The target is a polyketide cyclase, with this sequence: MKINELAPVIASREVEVEASPETIWDIIVAVDSWPDWNSDVKAAFIEGDLAVGTRFSWKAGQLTIRSTVLQMERPHHLVWTGTTTGIKAVHLWQIEKRGEKALVRSEESWEGLLPSILRGTMKRMLSRSIQQTLLYLKREAERRSL

The starting antibody Fv is: VH: QVQLQESGPGLVKPSETLSLTCTVSGFDVSSYNLHWVRQAPGKGLEWLGVIHPDGITDYNTPFTSRLTISVDTSKNQFSLKLSSVTAADTAVYYCARFSISEAPHWGQGTLVTVSS VL: EIVLTQSPDFQSVTPKEKVTITCRASQSVYSVLHWYQQKPDQSPKLLIKHASTLLSGIPSRFSGSGSGTDFTLTINSLEAEDAATYYCQQTNSRTWTFGQGTKLEIK

This is the structural model for those sequences.
Amino acid sequence: MKINELAPVIASREVEVEASPETIWDIIVAVDSWPDWNSDVKAAFIEGDLAVGTRFSWKAGQLTIRSTVLQMERPHHLVWTGTTTGIKAVHLWQIEKRGEKALVRSEESWEGLLPSILRGTMKRMLSRSIQQTLLYLKREAERRSL
Amino acid sequence: QVQLQESGPGLVKPSETLSLTCTVSGFDVSSYNLHWVRQAPGKGLEWLGVIHPDGITDYNTPFTSRLTISVDTSKNQFSLKLSSVTAADTAVYYCARFSISEAPHWGQGTLVTVSS
Amino acid sequence: EIVLTQSPDFQSVTPKEKVTITCRASQSVYSVLHWYQQKPDQSPKLLIKHASTLLSGIPSRFSGSGSGTDFTLTINSLEAEDAATYYCQQTNSRTWTFGQGTKLEIK
Repeated sequence: MKINELAPVIASREVEVEASPETIWDIIVAVDSWPDWNSDVKAAFIEGDLAVGTRFSWKAGQLTIRSTVLQMERPHHLVWTGTTTGIKAVHLWQIEKRGEKALVRSEESWEGLLPSILRGTMKRMLSRSIQQTLLYLKREAERRSL
Repeated sequence: QVQLQESGPGLVKPSETLSLTCTVSGFDVSSYNLHWVRQAPGKGLEWLGVIHPDGITDYNTPFTSRLTISVDTSKNQFSLKLSSVTAADTAVYYCARFSISEAPHWGQGTLVTVSS
Repeated sequence: EIVLTQSPDFQSVTPKEKVTITCRASQSVYSVLHWYQQKPDQSPKLLIKHASTLLSGIPSRFSGSGSGTDFTLTINSLEAEDAATYYCQQTNSRTWTFGQGTKLEIK
């Protein structure tokens, strides 16, 4: 499953992480621990384990986002939706093994009234958000790795 | 080639500050996660904390109010300060460097005794 | 607070025997568990990282297995130089923890 490739706002970034795909995966799916390593996430709430169809909610800055998991293939591929005021998002994670390291790619598509009207500003905002999240993820994954 | 060496007083009085320095060679102290681990005589290993290349620290929970880890890049050293020590802080103290690309490097360890 | 409990605390073994040491975590550490060897008056030496990855230069008689909460270090055909204390360690949480240790002696 992919992001909405026709959305008015799309961004993709990747980073090399000195950790195994499994280590990176376990950080991403521990939704209720996101505030511990990602300072842009103020709160995150999930009941039970992350699985296809699981709903969870989280606060990114001022925004409360409600998400549903669409696809999971541990440790390589994870897709969820996000909805908040004026925005419907699809978020995709890809984790590729590169020897003892991994290449992590994060992609998002944003659609709705706000993304349609404010394409340039929102693309810049999304791109910075994705990049910052990847840097926080890299730091946490490398902290755990030997 | 890569070496770490602990140094500091072997005897510290109760309630005072334990201060140790790790001198490193073969790498820049600012480029790695750098750790302190201790081992009380006859006991197991206890992780104390880490300093990251960006200067951020993580400390083991019992030590968050007493422990400071810092780096001196000009001397290629990093240090540990543990305040308000008691006899329970008597241990061999190790500095260590961990990296995914290499086996970990440990110092030889230094015994610090807390006694009146 | 992740507590690692090793079994046994102590074992006296005959050379050439297979030795098994276990480590149980109080909560899942996934595969982020490592094994160390420590000989008297020496710093610890990492043998196995991430449950099962043997470090370069470590004899192939050492192996590790497990995930989640239950982990095993195995020494196939024990050698005299393997007399040491063995520790498991988890790095999943921000607070790293070690097991209490398992001391192996040669009969």

Every statement about binding here rests on a calculation of the interface, so structures and outcomes alike are predicted rather than measured.

Trial 1 makes L:K49→Y and L:N92→Q, and the pair is predicted to weaken binding severely. (H: and L: mark the antibody's heavy and light chains, each numbered sequentially; target residues have no prefix.) In the parent sequence, meaning the best design so far, framework residue L:K49 forms a salt bridge with E100 and hydrogen-bonds to the L146 backbone, while L:N92 in CDR-L3 hydrogen-bonds to R144. The variant cannot be placed reliably on the target, so its contacts cannot tell us which change is responsible. Neither is kept.

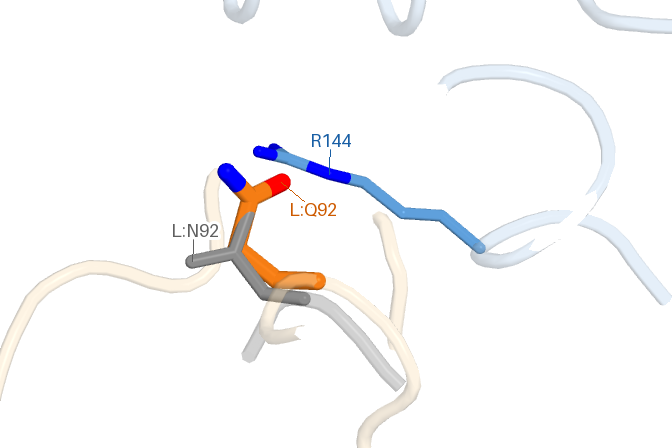
L:N92→Q near R144, with the variant overlaid on the parent's pose; the old side chain is gray, the new one orange and the target blue. Dashes in these pictures mark polar contacts in a single prediction; only those that persist from model to model count as bonds in the text.

Trial 2, with H:I100→V and L:W96→R, underperforms badly in silico. H:I100 in CDR-H3 lies against E18, A19 and L146, and L:W96 in CDR-L3 also rests on L146. Again, no trustworthy pose emerges. Valine is only a carbon shorter than isoleucine, whereas arginine puts a charge where an aromatic ring met a leucine, so I suspect the light-chain change. The parent sequence stands.

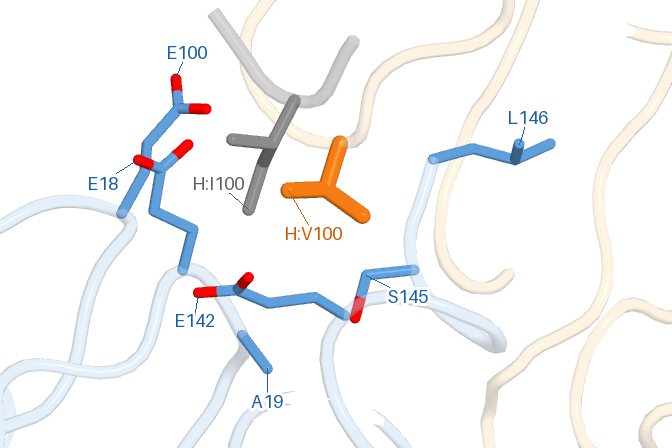
H:I100→V superimposed on the parent's pose, near E18, A19, E100 and L146.

Trial 3 combines H:I56→V with L:V32→Q, and predicted affinity increases. In CDR-L1, L:V32 sat against R144. The glutamine reaches T23 and D26 instead and hydrogen-bonds to both, as suits an amide facing a hydroxyl and a carboxylate. Its neighbours join in: L:S31 gains hydrogen bonds to D26 and R74, and L:Y30 meets V29. In CDR-H2, H:I56 only grazed R139 and the valine makes no lasting contact, so CDR-L1 is the likelier source of the gain, though the changes are not tested apart. Both enter the parent sequence.

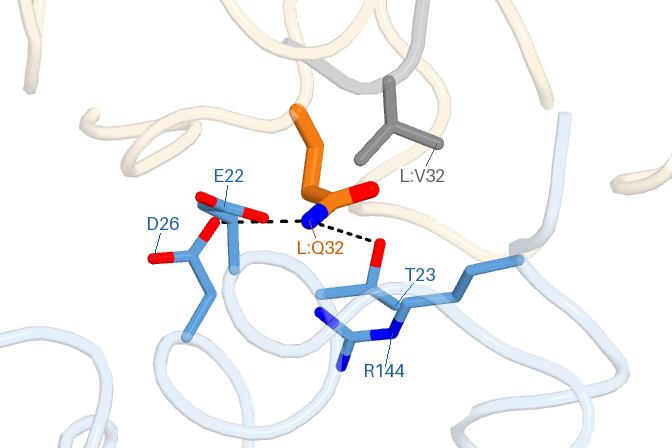
L:V32→Q with E22, T23, D26 and R144.

In trial 4, L:Y30→F and L:H34→Y are predicted to impair binding greatly. Both sit in CDR-L1, where L:Y30 covers D26, V29 and A30, and L:H34 touches L146. One change removes a hydroxyl and the other brings a larger ring that might crowd L146, but without a dependable model of the complex this is conjecture. Both are dropped.

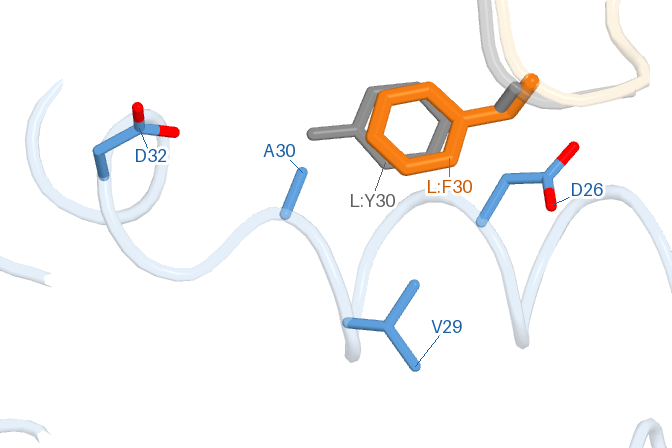
L:Y30→F beside D26, V29, A30 and D32.

Trial 5 introduces H:S99→H and H:I100→H, which are predicted to boost binding substantially. H:S99 hardly reached L146, whereas the longer histidine hydrogen-bonds to E18. H:H100 keeps the packing against E18 and A19 and adds a hydrogen bond to the E100 backbone. Hydrogen-bond donors in CDR-H3 plausibly suit these acidic loops. Elsewhere, H:V56 settles against R143 and H:S101 against E100, while L:K49 loses its hydrogen bond to L146 and the L:N92 side chain its bond to R144. Both histidines carry forward.

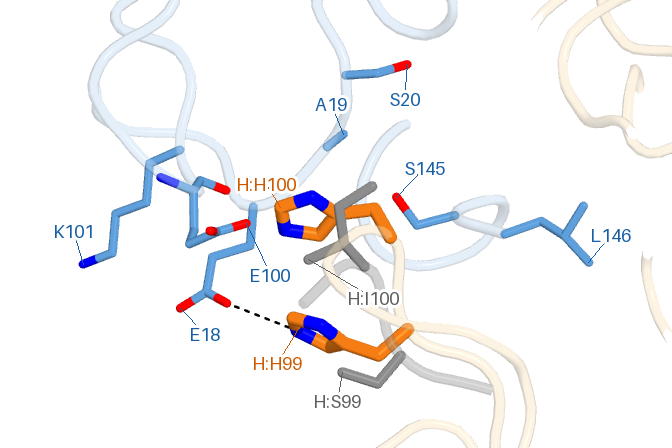
H:S99→H and H:I100→H among E18, A19, S20, E100 and K101.

Trial 6 tests H:H100→N with L:K49→V, and predicted affinity is essentially unchanged. The asparagine still touches E18 and bonds to the E100 backbone, and its own backbone now pairs with that of L146. By this stage L:K49 merely brushes L146, as does the valine, which may be why the lysine seems dispensable here. The parent sequence is retained.

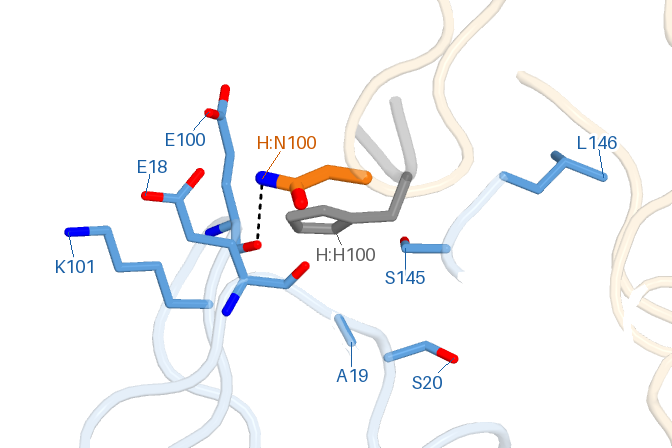
H:H100→N with E18, A19, E100 and L146.

With L:S31→N and L:Q32→T, trial 7 sees predicted affinity decrease sharply. L:S31 was hydrogen-bonded to D26 and R74, but the bulkier asparagine only skims T23 and D26. L:T32 gives up the glutamine's bonds to T23 and D26 and lies against R144, much as the original valine did. Short, branched side chains apparently cannot span the distance to that helix. Neither change is adopted.

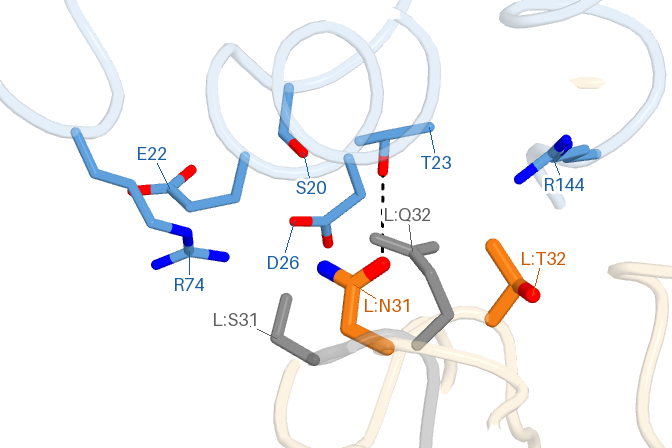
L:S31→N and L:Q32→T near T23, D26, R74 and R144.

Trial 8 pairs H:F98→L with L:H34→A and is predicted to diminish binding. H:F98 in CDR-H3 and L:H34 both press against L146. The leucine maintains contact, but the alanine scarcely reaches it, and H:D54 also loses a salt bridge to R143. Replacing the rings with smaller side chains probably loosens the fit around L146. The parent sequence keeps both rings.

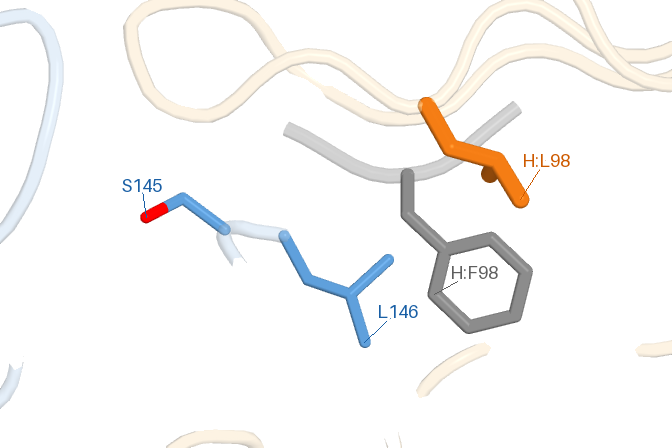
H:F98→L next to S145 and L146.

Trial 9 makes H:H100→V and L:R94→K, and performs about as well as the parent sequence in silico. The valine cannot offer histidine's hydrogen bond, but it fits against E18, A19 and E100. In CDR-L3, the lysine leans on R143 and gives up arginine's salt bridge to E140 and its bond to the D36 backbone. Meanwhile H:D54 switches its salt bridge from R143 to R139. Either the lost contacts matter little or the new ones offset them. The changes are not carried forward.

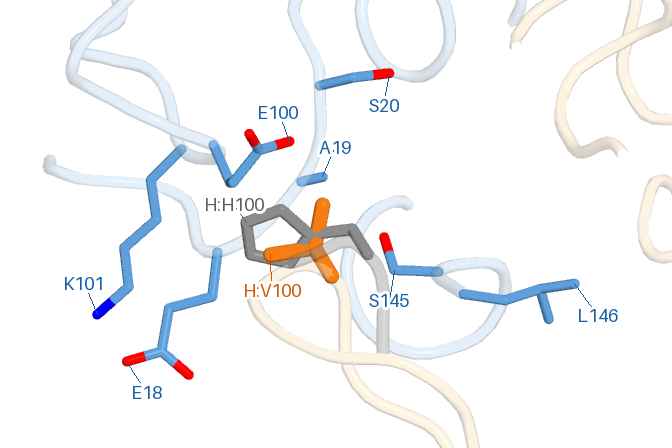
H:H100→V with E18, A19, E100 and K101.

Trial 10 combines H:H52→Y with H:H100→V and outperforms the parent sequence in silico. In CDR-H2, the tyrosine lies against R143 as the histidine did, and its larger ring may give the arginine a better surface. H:V100 contacts E18, A19, S20 and E100, while L:W96 leaves L146 and is found against R144. Since the same valine was part of a neutral pair in trial 9, the tyrosine is a reasonable candidate for the gain, but the contacts do not settle it. Both changes join the parent sequence.

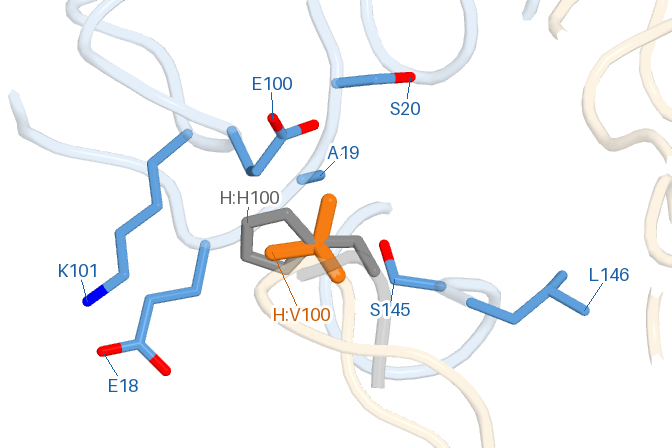
H:H100→V with E18, A19, S20 and E100.

In trial 11, H:N33→D and H:H99→S are predicted to weaken binding markedly. H:N33 in CDR-H1 hydrogen-bonds to the E142 backbone, whereas aspartate, which lacks the amide donor, only grazes R143. Returning H:H99 to serine removes its bond to E18. The effects extend to CDR-L1, where L:S31 and L:Q32 lose some of their contact with D26. Either change could account for the drop, and both are discarded.

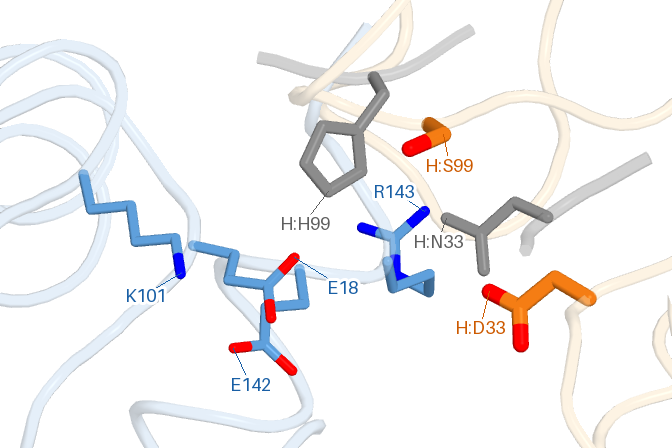
H:N33→D and H:H99→S with E18, K101, E142 and R143.

Trial 12 brings in H:H99→R and L:W96→S, and predicted affinity decreases steeply. The original residues bond to E18 and rest on R144, respectively, and the variant has no credible pose to compare. Arginine could in principle pair with E18, while serine cannot replace the broad face of a tryptophan, but that argument comes from chemistry alone. The parent sequence stays as it is.

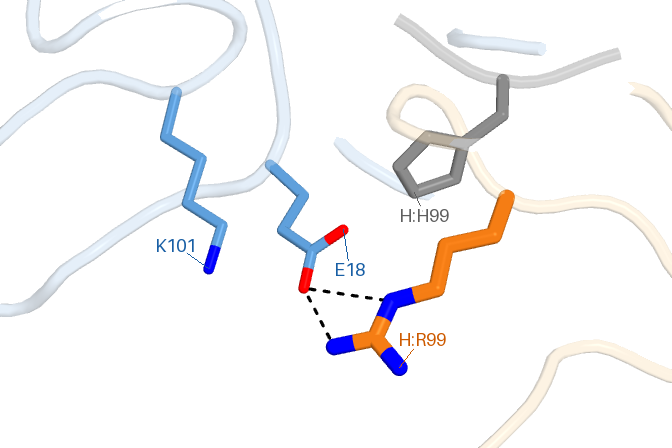
H:H99→R near E18 and K101.

Trial 13, carrying H:H99→Y and L:N92→R, is predicted to impair binding severely. The tyrosine preserves a hydrogen bond to E18, adds one to K101 and lies against both, so its contacts show no obvious fault. L:N92 used its backbone to bond to R144. With arginine, that backbone bond goes to R143, and the side chain bonds to the target's S33 while bringing positive charge close to R144. Repulsion is a plausible cause, despite the added contacts. Neither change is kept.

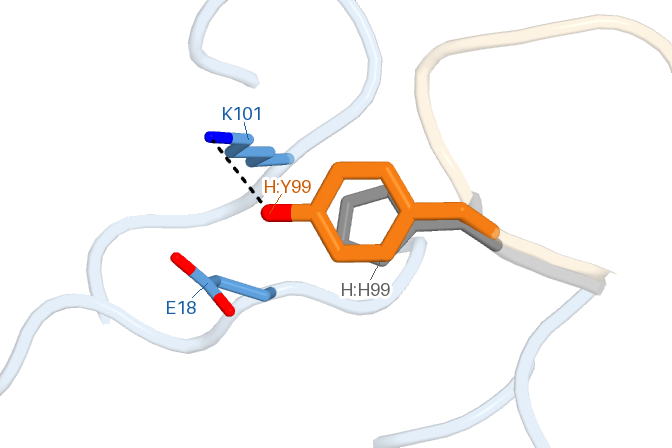
H:H99→Y near E18 and K101.

Trial 14 makes H:Y52→D and L:W96→E, and underperforms by a wide margin in silico. Acids might look like natural partners for R143 and R144, yet neither forms a salt bridge. H:D52 has no stable contact with the target, and L:E96 hydrogen-bonds to S145 instead. The ring packing against both arginines is gone, as is the bond from H:H99 to E18. I infer that aromatic surface is worth more than opposite charge at these positions. The parent sequence is unchanged.

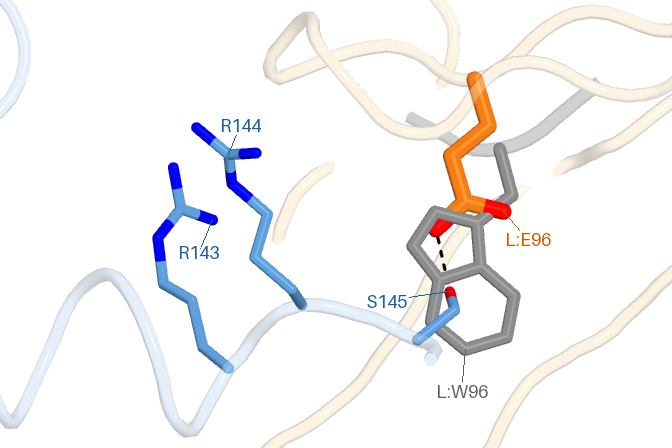
L:W96→E beside R143, R144 and S145.

Trial 15 puts L:R94→K together with L:W96→R and is predicted to diminish binding greatly. The lysine loses the E140 salt bridge and only brushes D36. L:R96 bonds to the R143 backbone in place of tryptophan's packing on R144, and H:N33 loses its bond to E142. Because the lysine was tolerated in trial 9, suspicion falls mainly on L:R96, which adds positive charge beside an already basic stretch. Both are left out.

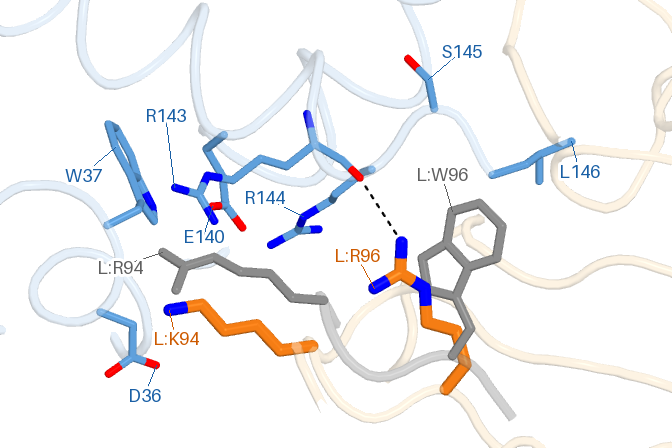
L:R94→K and L:W96→R with D36, E140, R143 and R144.

The best design overall is the one from trial 10, which is predicted to bind far more strongly than the start. It carries H:H52→Y, H:I56→V, H:S99→H, H:I100→V and L:V32→Q.

Its sequence is: VH: QVQLQESGPGLVKPSETLSLTCTVSGFDVSSYNLHWVRQAPGKGLEWLGVIYPDGVTDYNTPFTSRLTISVDTSKNQFSLKLSSVTAADTAVYYCARFHVSEAPHWGQGTLVTVSS VL: EIVLTQSPDFQSVTPKEKVTITCRASQSVYSQLHWYQQKPDQSPKLLIKHASTLLSGIPSRFSGSGSGTDFTLTINSLEAEDAATYYCQQTNSRTWTFGQGTKLEIK

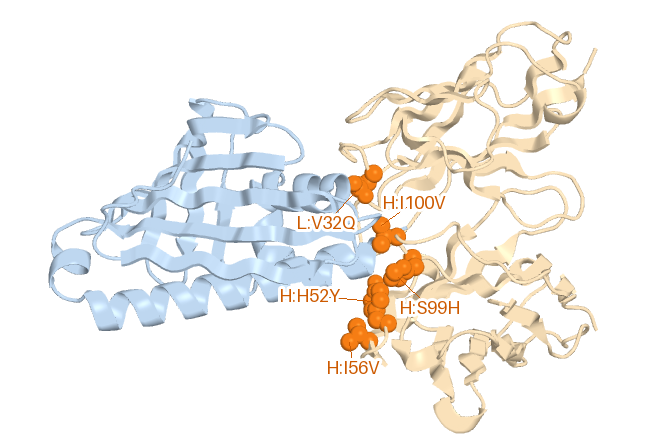
The whole final complex, with the target pale blue, the binder pale orange and side chains that differ from the start as orange spheres.

For this target, the predictions favor a binder that surrounds the C-terminal stretch from E140 to L146 with rings and nonpolar surface. H:F98, L:H34, L:L46 and L:T91 enclose L146, while H:Y52 and L:W96 lie against R143 and R144. Polar contacts complete this patch, with H:N33 bonding to the E142 backbone and H:D54 pairing with R143. Toward the target's N-terminus, the models prefer hydrogen-bonding side chains of suitable length: glutamine at L:32 for T23 and D26, a small serine at L:31 for D26 and R74, and histidine at H:99 for E18. There is more freedom at H:100, where histidine, asparagine and valine all appear in comparable designs, and valine at L:49 and lysine at L:94 are each tolerated in one pairing.

Since the changes all come in pairs, warnings about single positions remain inferences. The most consistent is to keep L:W96, as every variant that replaces it is predicted to bind far more weakly. The predictions also argue against resizing L:H34, using a short branched residue at L:32, placing positive charge next to R144, and trading the aromatic or amide contacts along E142 to R144 for acids.